# Mutating an antibody Fv against TraR

The target is the conjugal transfer protein TraR from Pseudoalteromonas, or possibly one domain of it.

Target sequence: MHHQKILNDEIAQVKLHILTMLSQSAYPAHQHLIKILNSTANNEWLDCAAQKLGPEYALLINRMTKLEAAVSQIEIGQYGYCCDCEEKISAKLLEQDPAIQRCTKCAS

Starting antibody Fv: VH: QVQLQQSGAELVKPGASVKISCKASGVNLIRKGINWVKQRPGKGLEWIGQIVIYNGMTNYNGKFKGKATLTADKSSSTAYMQLSSLSSEDSAVYFCARMPAKYSDDQNGYWGQGTSVTVSS VL: DIQMTQTTSSLSASLGDRVTISCRASQDIEGYLNWYQQKPDGTVKLLIYYASSLHSGVPSRFSGSGSGTDYSLTISNLEQEDIATYFCQQYGSRVWTFGGGTKLEIK

This is the structural model for those sequences.
Amino acid sequence: MHHQKILNDEIAQVKLHILTMLSQSAYPAHQHLIKILNSTANNEWLDCAAQKLGPEYALLINRMTKLEAAVSQIEIGQYGYCCDCEEKISAKLLEQDPAIQRCTKCAS
Amino acid sequence: QVQLQQSGAELVKPGASVKISCKASGVNLIRKGINWVKQRPGKGLEWIGQIVIYNGMTNYNGKFKGKATLTADKSSSTAYMQLSSLSSEDSAVYFCARMPAKYSDDQNGYWGQGTSVTVSS
Amino acid sequence: DIQMTQTTSSLSASLGDRVTISCRASQDIEGYLNWYQQKPDGTVKLLIYYASSLHSGVPSRFSGSGSGTDYSLTISNLEQEDIATYFCQQYGSRVWTFGGGTKLEIK
Repeated sequence: MHHQKILNDEIAQVKLHILTMLSQSAYPAHQHLIKILNSTANNEWLDCAAQKLGPEYALLINRMTKLEAAVSQIEIGQYGYCCDCEEKISAKLLEQDPAIQRCTKCAS
Repeated sequence: QVQLQQSGAELVKPGASVKISCKASGVNLIRKGINWVKQRPGKGLEWIGQIVIYNGMTNYNGKFKGKATLTADKSSSTAYMQLSSLSSEDSAVYFCARMPAKYSDDQNGYWGQGTSVTVSS
Repeated sequence: DIQMTQTTSSLSASLGDRVTISCRASQDIEGYLNWYQQKPDGTVKLLIYYASSLHSGVPSRFSGSGSGTDYSLTISNLEQEDIATYFCQQYGSRVWTFGGGTKLEIK
């Protein structure tokens, strides 16, 4: 199982979802935002989107944030460990949500 | 041409602090883990910890908590390590390195040239 | 923390020899083991990742093997440029650790 590929695939899907919502808007400013986001470098995309998009995108922006955090955790050997207590997160929870940050105990 | 360029040698007094830089010259390394490794003369290698330049996320060896502080500057693609309360045991060569990580789809490794820190009265 | 042991600290061999360097982990690391070469000038290069995968640009005379707690690096047809210290390193846990190193000298 390639955890980073799964995370990167979902990142791409969430980006596509945001762009699709913008393209379906009748508001002319949203067509301009599409052009801005399509011309934004990958390392700046999430910050740009978070700054410029309204609250109707908040769930998607939050999901992107968790996905990118999980990719960073892979790169520093922390993937699959709870960010609060540092205990292993169960394989079952990781299969259900590959971007999970906390074990069951710390998630409350 | 991917490189990790480290700042130059440091001669410092006991009790002082020092800050070492590691500049990544490749846009792909900003999202990768940058490791810090200590090597005392005639000794093996000790892993200090890691940072991701992109968001400053860190992972420390518990032995170096309180001794080493890792930071990063995204705009300059640079990672930093500050060593505090220096003593003779801190005299070493310090490397920054990209090292393979579990579950990563990029298993490349690169090491900086090393930064010598000498703590002398 | 997972301790990594390289019981042979120093090793002498002749050009053309086949040498094997051992590395043992204190617990199962599931193949998450790297091998590094440090030349006498201090430069460090990755040789092998994930126990047996050859890093780009590394000569095929280097190979890695092992599983569980026991791992090895084999250098076939030893060359002068192989004078170095060889370190294993595990990344199967949150805290990464190195073996003590094996210094290889050529007679």

The site centres on the target's helical stretch from Glu68 to Ile76 and the loop that follows, along with the N-terminus and the region around Asn43. Numbering is sequential along each chain.

All structures and outcomes here are computational predictions, based on a model's assessment of the interface rather than on measurement. Each step mutates the reference, the best design so far.

## Step 1: heavy-chain V27L + Q50Y

Is there room for larger side chains? Heavy-chain Gln50 rests against target Ile76, while Val27 has no steady contact.

Result: The variant scores far below the reference. No reliable pose emerges. Tyrosine may crowd Ile76, though the mutations cannot be separated.

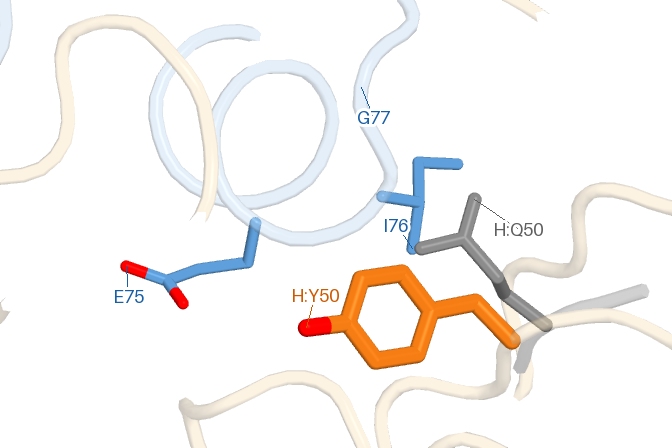
Heavy-chain Q50Y near target Glu75, Ile76 and Gly77, with the old side chain gray, the new one orange and the target blue. Throughout, dashed lines are the polar contacts of just the one model drawn; the text follows the consensus of the predictions, so the two can differ.

## Step 2: heavy-chain R31N + Y54H

Can smaller polar residues serve? Heavy-chain Arg31 hydrogen-bonds to target Asn43 and the Asn42 backbone, and forms a salt bridge with Glu68. Heavy-chain Tyr54 lies against Asn43 and Glu68, hydrogen-bonding to the latter.

Result: Predicted affinity decreases sharply. Asn31 only grazes the target, and His54 keeps just the Asn43 packing. Both are probably too short to reach target Glu68.

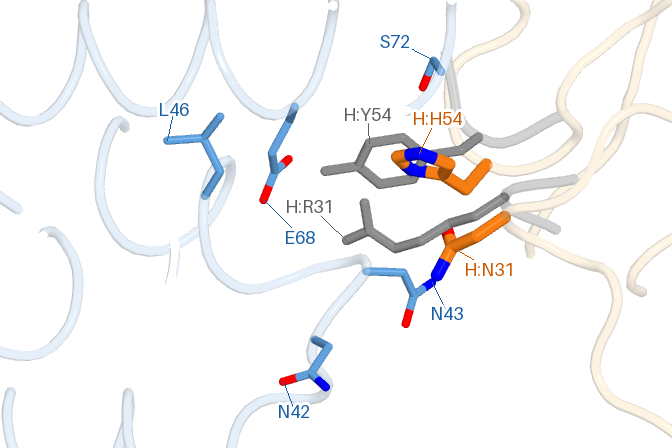
Heavy-chain R31N + Y54H near target Asn42, Asn43 and Glu68.

## Step 3: heavy-chain G33D + N59S + light-chain S93N

What about polar swaps around target Ile76? Heavy-chain Asn59 bonds to its backbone and packs against it and Gln78. Heavy-chain Gly33 brushes target Glu75 and Ile76, and light-chain Ser93 brushes Gly77 and Tyr81.

Result: This design ranks far worse, and the model cannot place it confidently. Asp33 may repel target Glu75, or Ser59 may fall short of Ile76.

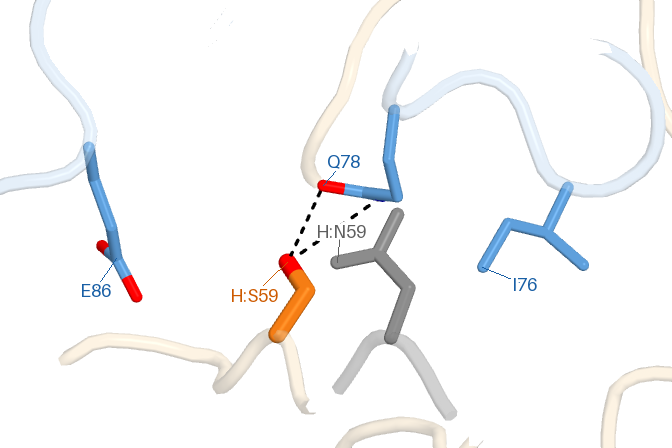
Heavy-chain N59S near target Ile76, Gln78 and Glu86.

## Step 4: heavy-chain R31G + light-chain S93E

What if one side chain goes and another turns acidic? Heavy-chain Arg31 links target Asn42, Asn43 and Glu68, while light-chain Ser93 makes only glancing contact.

Result: The modelled interface deteriorates badly. Neither new residue does more than skim the target. Heavy-chain Lys65 gains a salt bridge to target Glu86, apparently too little to replace the arginine's bonds.

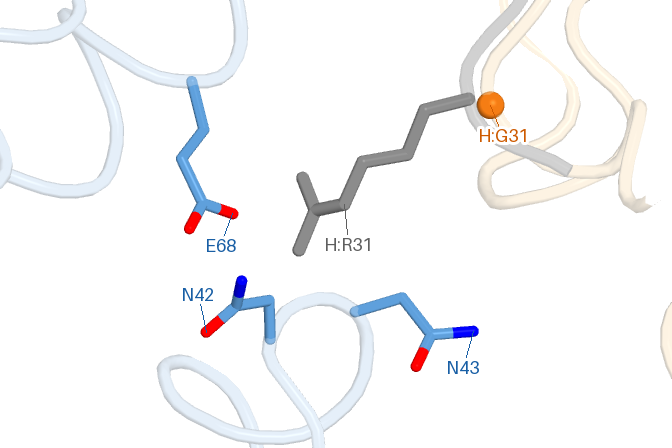
Heavy-chain R31G near target Asn42, Asn43 and Glu68.

## Step 5: heavy-chain V52F + T58S + light-chain R94H

Do rings fit here? Heavy-chain Val52 sits on target Ser72, and Thr58's backbone bonds to target Gln78. Light-chain Arg94 leans on target Tyr81 and pairs with Glu86.

Result: The variant is expected to be a much weaker binder. Its pose is uncertain, so crowding by Phe52 and loss of the arginine's charge are only guesses.

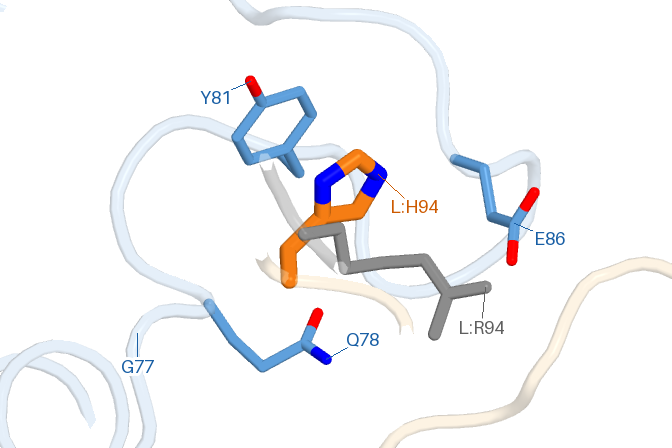
Light-chain R94H near target Gln78, Tyr81 and Glu86.

## Step 6: heavy-chain Y54F + light-chain V95P

Does a hydroxyl matter? Heavy-chain Tyr54 hydrogen-bonds to target Glu68, whereas light-chain Val95 has no steady contact.

Result: The pair scores far below the reference. Phe54 keeps target Asn43 but loses Glu68, and light-chain Arg94 loses its salt bridge. The missing hydroxyl may be responsible, or Pro95 may distort the light-chain loop.

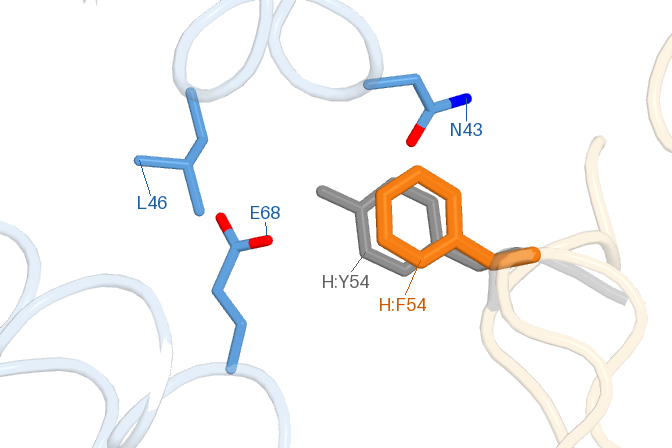
Heavy-chain Y54F near target Asn43, Leu46 and Glu68.

## Step 7: heavy-chain R31F + Q50R + Y54F

Can the arginine move elsewhere? Heavy-chain Arg31 and Tyr54 both bond to target Glu68, and heavy-chain Gln50 touches target Ile76.

Result: Predicted affinity decreases steeply, with no dependable pose. Neither phenylalanine can hydrogen-bond to Glu68 through its side chain, and Arg50 may be too long.

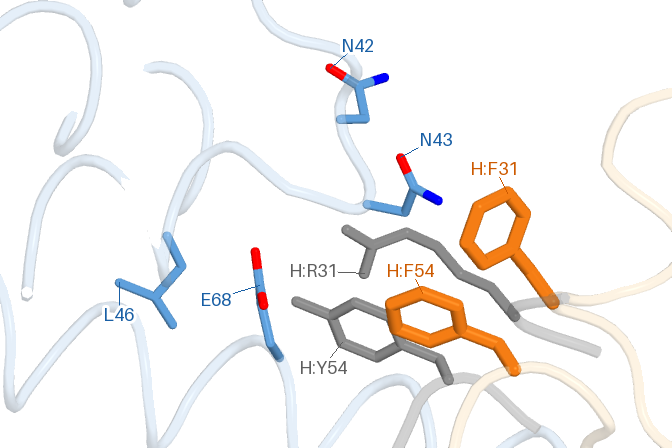
Heavy-chain R31F + Y54F near target Asn42, Asn43 and Glu68.

## Step 8: heavy-chain N28D + light-chain S93G

What do changes at the rim do? Heavy-chain Asn28 has no steady contact, and light-chain Ser93 skims target Gly77 and Tyr81.

Result: The modelled interface improves, and this becomes the reference. Asp28 hydrogen-bonds to target Asn43. Gly93 makes no steady contact, but its flexibility may help light-chain Arg94, which now also packs against target Glu86. Either mutation could account for the gain.

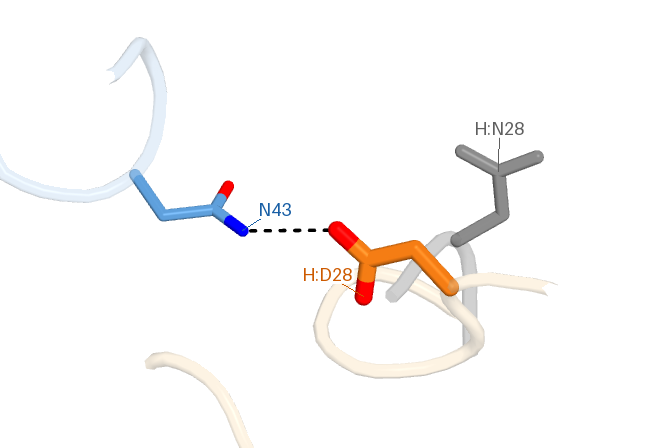
Heavy-chain N28D near target Asn43.

## Step 9: heavy-chain Y54W + K102P + N108K

Would a bigger ring suit target Asn43 and Glu68, where heavy-chain Tyr54 sits? Heavy-chain Lys102 grazes target Ile74, and Asn108 has no steady partner.

Result: The trio ranks far worse. Trp54 bonds to the Asn43 backbone but only packs against Glu68, and heavy-chain Lys74 loses Asn43. The ring may displace that lysine, or Pro102 may strain its loop.

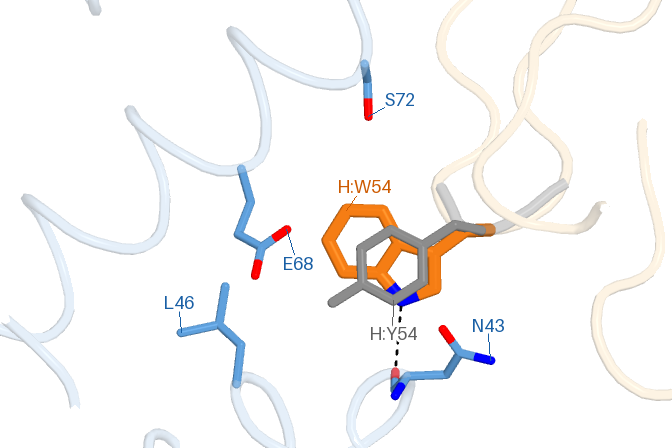
Heavy-chain Y54W near target Asn43, Leu46 and Glu68.

## Step 10: heavy-chain D28R + T58N

What does a charge reversal do? Heavy-chain Asp28 bonds to target Asn43, while Thr58 now only brushes target Ile76 and Gln78.

Result: A much weaker binder is expected. Arg28 finds no steady partner, and Asn58 makes a backbone bond to target Gln78. Losing the Asn43 bond may contribute, but hardly explains so large a drop.

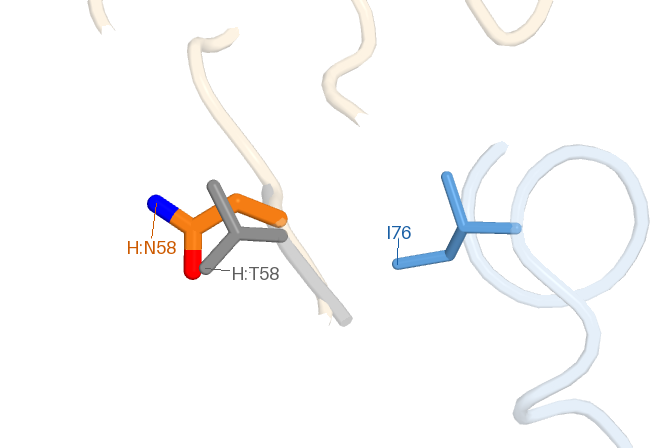
Heavy-chain T58N near target Ile76.

## Step 11: heavy-chain V52I + A101P

Is a little more hydrophobic bulk useful? Heavy-chain Val52 meets target Ser72, and Ala101 meets target Glu75.

Result: The modelled interface deteriorates markedly. Ile52 adds packing on target Ile76, and Pro101 on target Ile74. However, heavy-chain Arg31 and Tyr54 both lose their bonds to target Glu68, suggesting that the bulk shifts the fit.

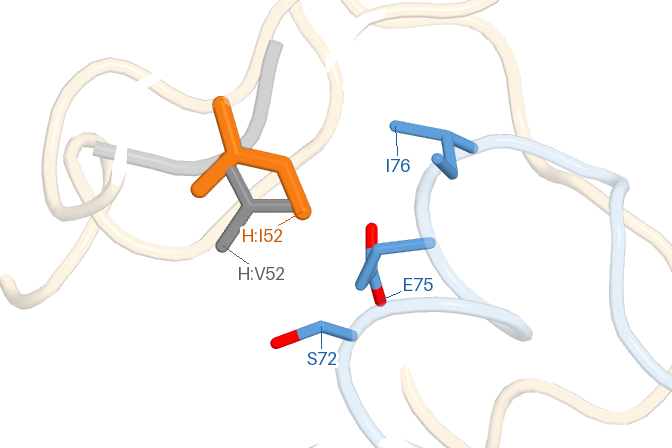
Heavy-chain V52I near target Ser72, Glu75 and Ile76.

## Step 12: heavy-chain R31Y + Q50W + light-chain G92I

How do large, less polar residues fare? Heavy-chain Arg31 holds target Asn42, Asn43 and Glu68, and heavy-chain Gln50 contacts target Ile76. Light-chain Gly92 grazes target Tyr81.

Result: The variant scores far below the reference and has no trustworthy pose. As with tyrosine and arginine, tryptophan may overfill position 50, though Arg31 is also gone.

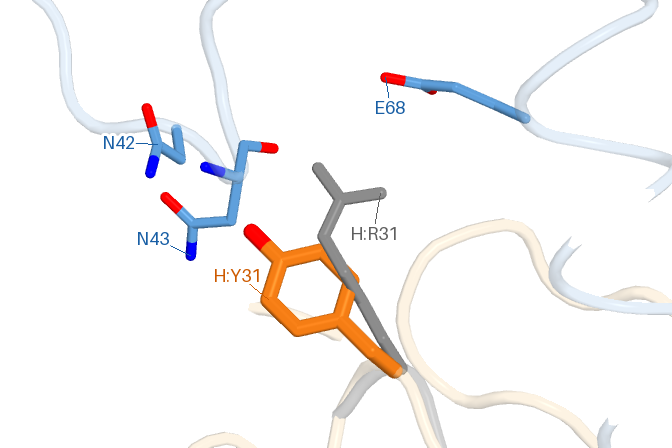
Heavy-chain R31Y near target Asn42, Asn43 and Glu68.

## Step 13: heavy-chain N55D + light-chain G31K

What do added charges change? Heavy-chain Asn55 hydrogen-bonds to target Ser72, and light-chain Gly31 has no steady contact.

Result: Predicted affinity increases, so both mutations carry forward. Asp55 keeps the bond, and Lys31 stays free of steady contacts. A carboxylate may accept the serine's hydrogen bond more strongly, but the contacts themselves do not explain the gain.

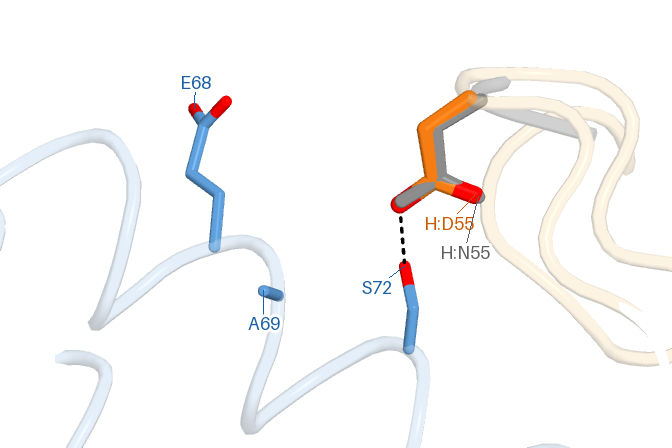
Heavy-chain N55D near target Glu68, Ala69 and Ser72.

## Step 14: heavy-chain I51T + Y103F

Does heavy-chain Tyr103 need its hydroxyl? It nestles against target His3, Ile74 and Tyr79, while heavy-chain Ile51 skims target Ile76.

Result: The design ranks about level, and the reference stays. Both new residues keep the old contacts, so the ring probably does the work at 103.

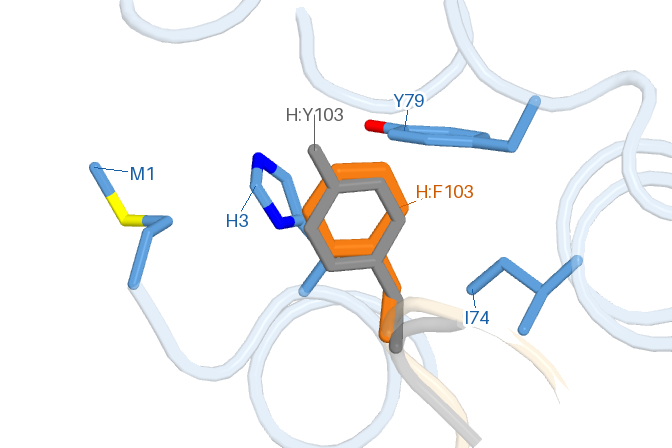
Heavy-chain Y103F near target His3, Ile74 and Tyr79.

## Step 15: heavy-chain K32R + Q50N + D105L

What about a longer base, a shorter amide and one acid fewer? Heavy-chain Lys32, Gln50 and Asp105 pack against target Glu75, Ile76 and Gln4 respectively, and Asp105's backbone also bonds to Gln4.

Result: This design is expected to be a stronger binder and becomes the reference. Asn50 adds a hydrogen bond to the target's Ile76 backbone, Leu105 extends its packing to target Lys5, and Arg32 only brushes Glu75. Light-chain Trp96 now meets target Gly77. A closer fit seems likely, though no mutation can be credited alone.

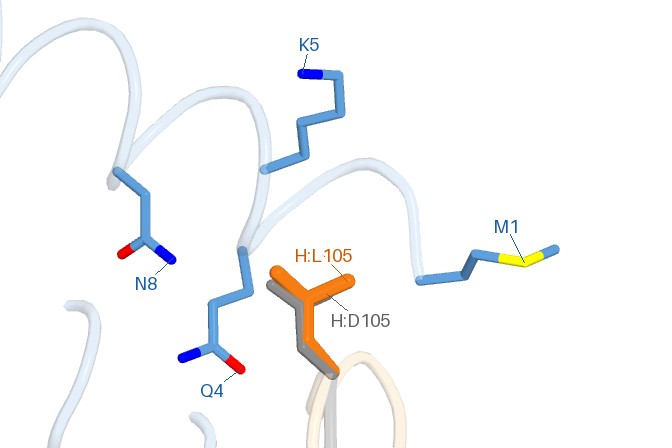
Heavy-chain D105L near target Gln4, Lys5 and Asn8.

## Step 16: heavy-chain R31Y + V52H + R98G

Can neutral residues stand in for arginines? Heavy-chain Arg31 pairs with target Glu68 and Arg98 with target Glu75, while heavy-chain Val52 rests on target Ser72.

Result: Predicted affinity decreases greatly. Tyr31 and Gly98 have no steady contacts. His52 hydrogen-bonds to target Glu75, probably a poor exchange for the salt bridges.

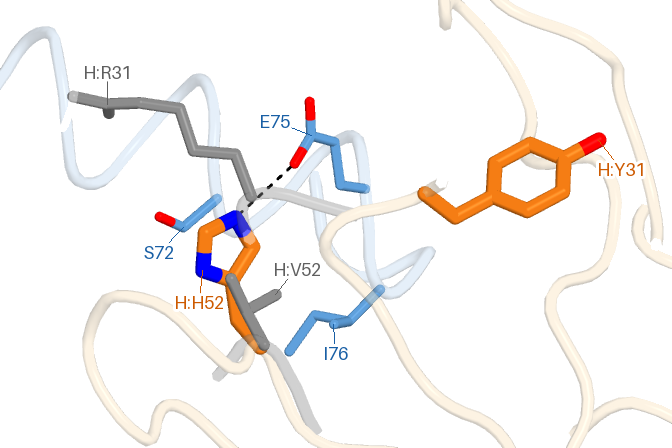
Heavy-chain R31Y + V52H near target Ser72, Glu75 and Ile76, with the old binder laid onto the new pose.

## Step 17: heavy-chain M57L + S104H

Does side-chain shape matter? Heavy-chain Met57 lies across target Ala69, Ser72, Gln73 and Ile76. Heavy-chain Ser104 hydrogen-bonds to target Gln4 and Glu75.

Result: The variant ranks far worse. Leu57 misses Ala69, while His104 keeps the bonds and adds packing. Heavy-chain Ala101 loses target Glu75 and Tyr54 its packing on Glu68, hinting at a shifted fit.

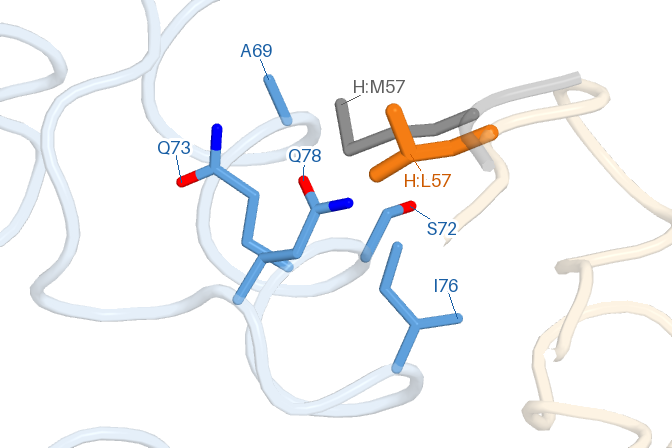
Heavy-chain M57L near target Ala69, Ser72, Gln73 and Ile76.

## The final design

The step 15 design is the best overall and scores far above the start, with a confidently predicted interface. It carries heavy-chain N28D + K32R + Q50N + N55D + D105L and light-chain G31K + S93G.

Final sequence: VH: QVQLQQSGAELVKPGASVKISCKASGVDLIRRGINWVKQRPGKGLEWIGNIVIYDGMTNYNGKFKGKATLTADKSSSTAYMQLSSLSSEDSAVYFCARMPAKYSLDQNGYWGQGTSVTVSS VL: DIQMTQTTSSLSASLGDRVTISCRASQDIEKYLNWYQQKPDGTVKLLIYYASSLHSGVPSRFSGSGSGTDYSLTISNLEQEDIATYFCQQYGGRVWTFGGGTKLEIK

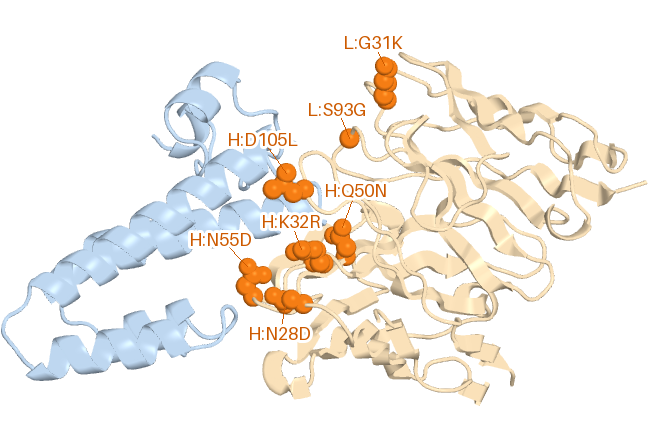
The final complex, with the target pale blue, the binder pale orange and side chains that differ from the start as orange spheres.

## What this target wants

Because mutations came in groups, these preferences are inferences. The predictions favor positive partners for the target's acids: heavy-chain Arg31 for Glu68, Arg98 for Glu75 and Lys74 for Asp47, plus light-chain Arg94 for Glu86. They also favor heavy-chain Tyr54, whose hydroxyl reaches target Glu68.

Along the central helix, they favor compact heavy-chain residues: Gly33, Val52, Asp55 beside target Ser72, and Asn50 and Asn59 bonding to the target's Ile76 backbone. Flexible Met57 spans the helix face. Toward the target's N-terminus, the heavy chain is best served by an aromatic ring at 103, a small polar Ser104 and a hydrophobic Leu105.

The predictions argue against replacing heavy-chain Arg31 or Tyr54, enlarging heavy-chain positions 50 or 52, and gaining packing at the expense of the bonds to target Glu68.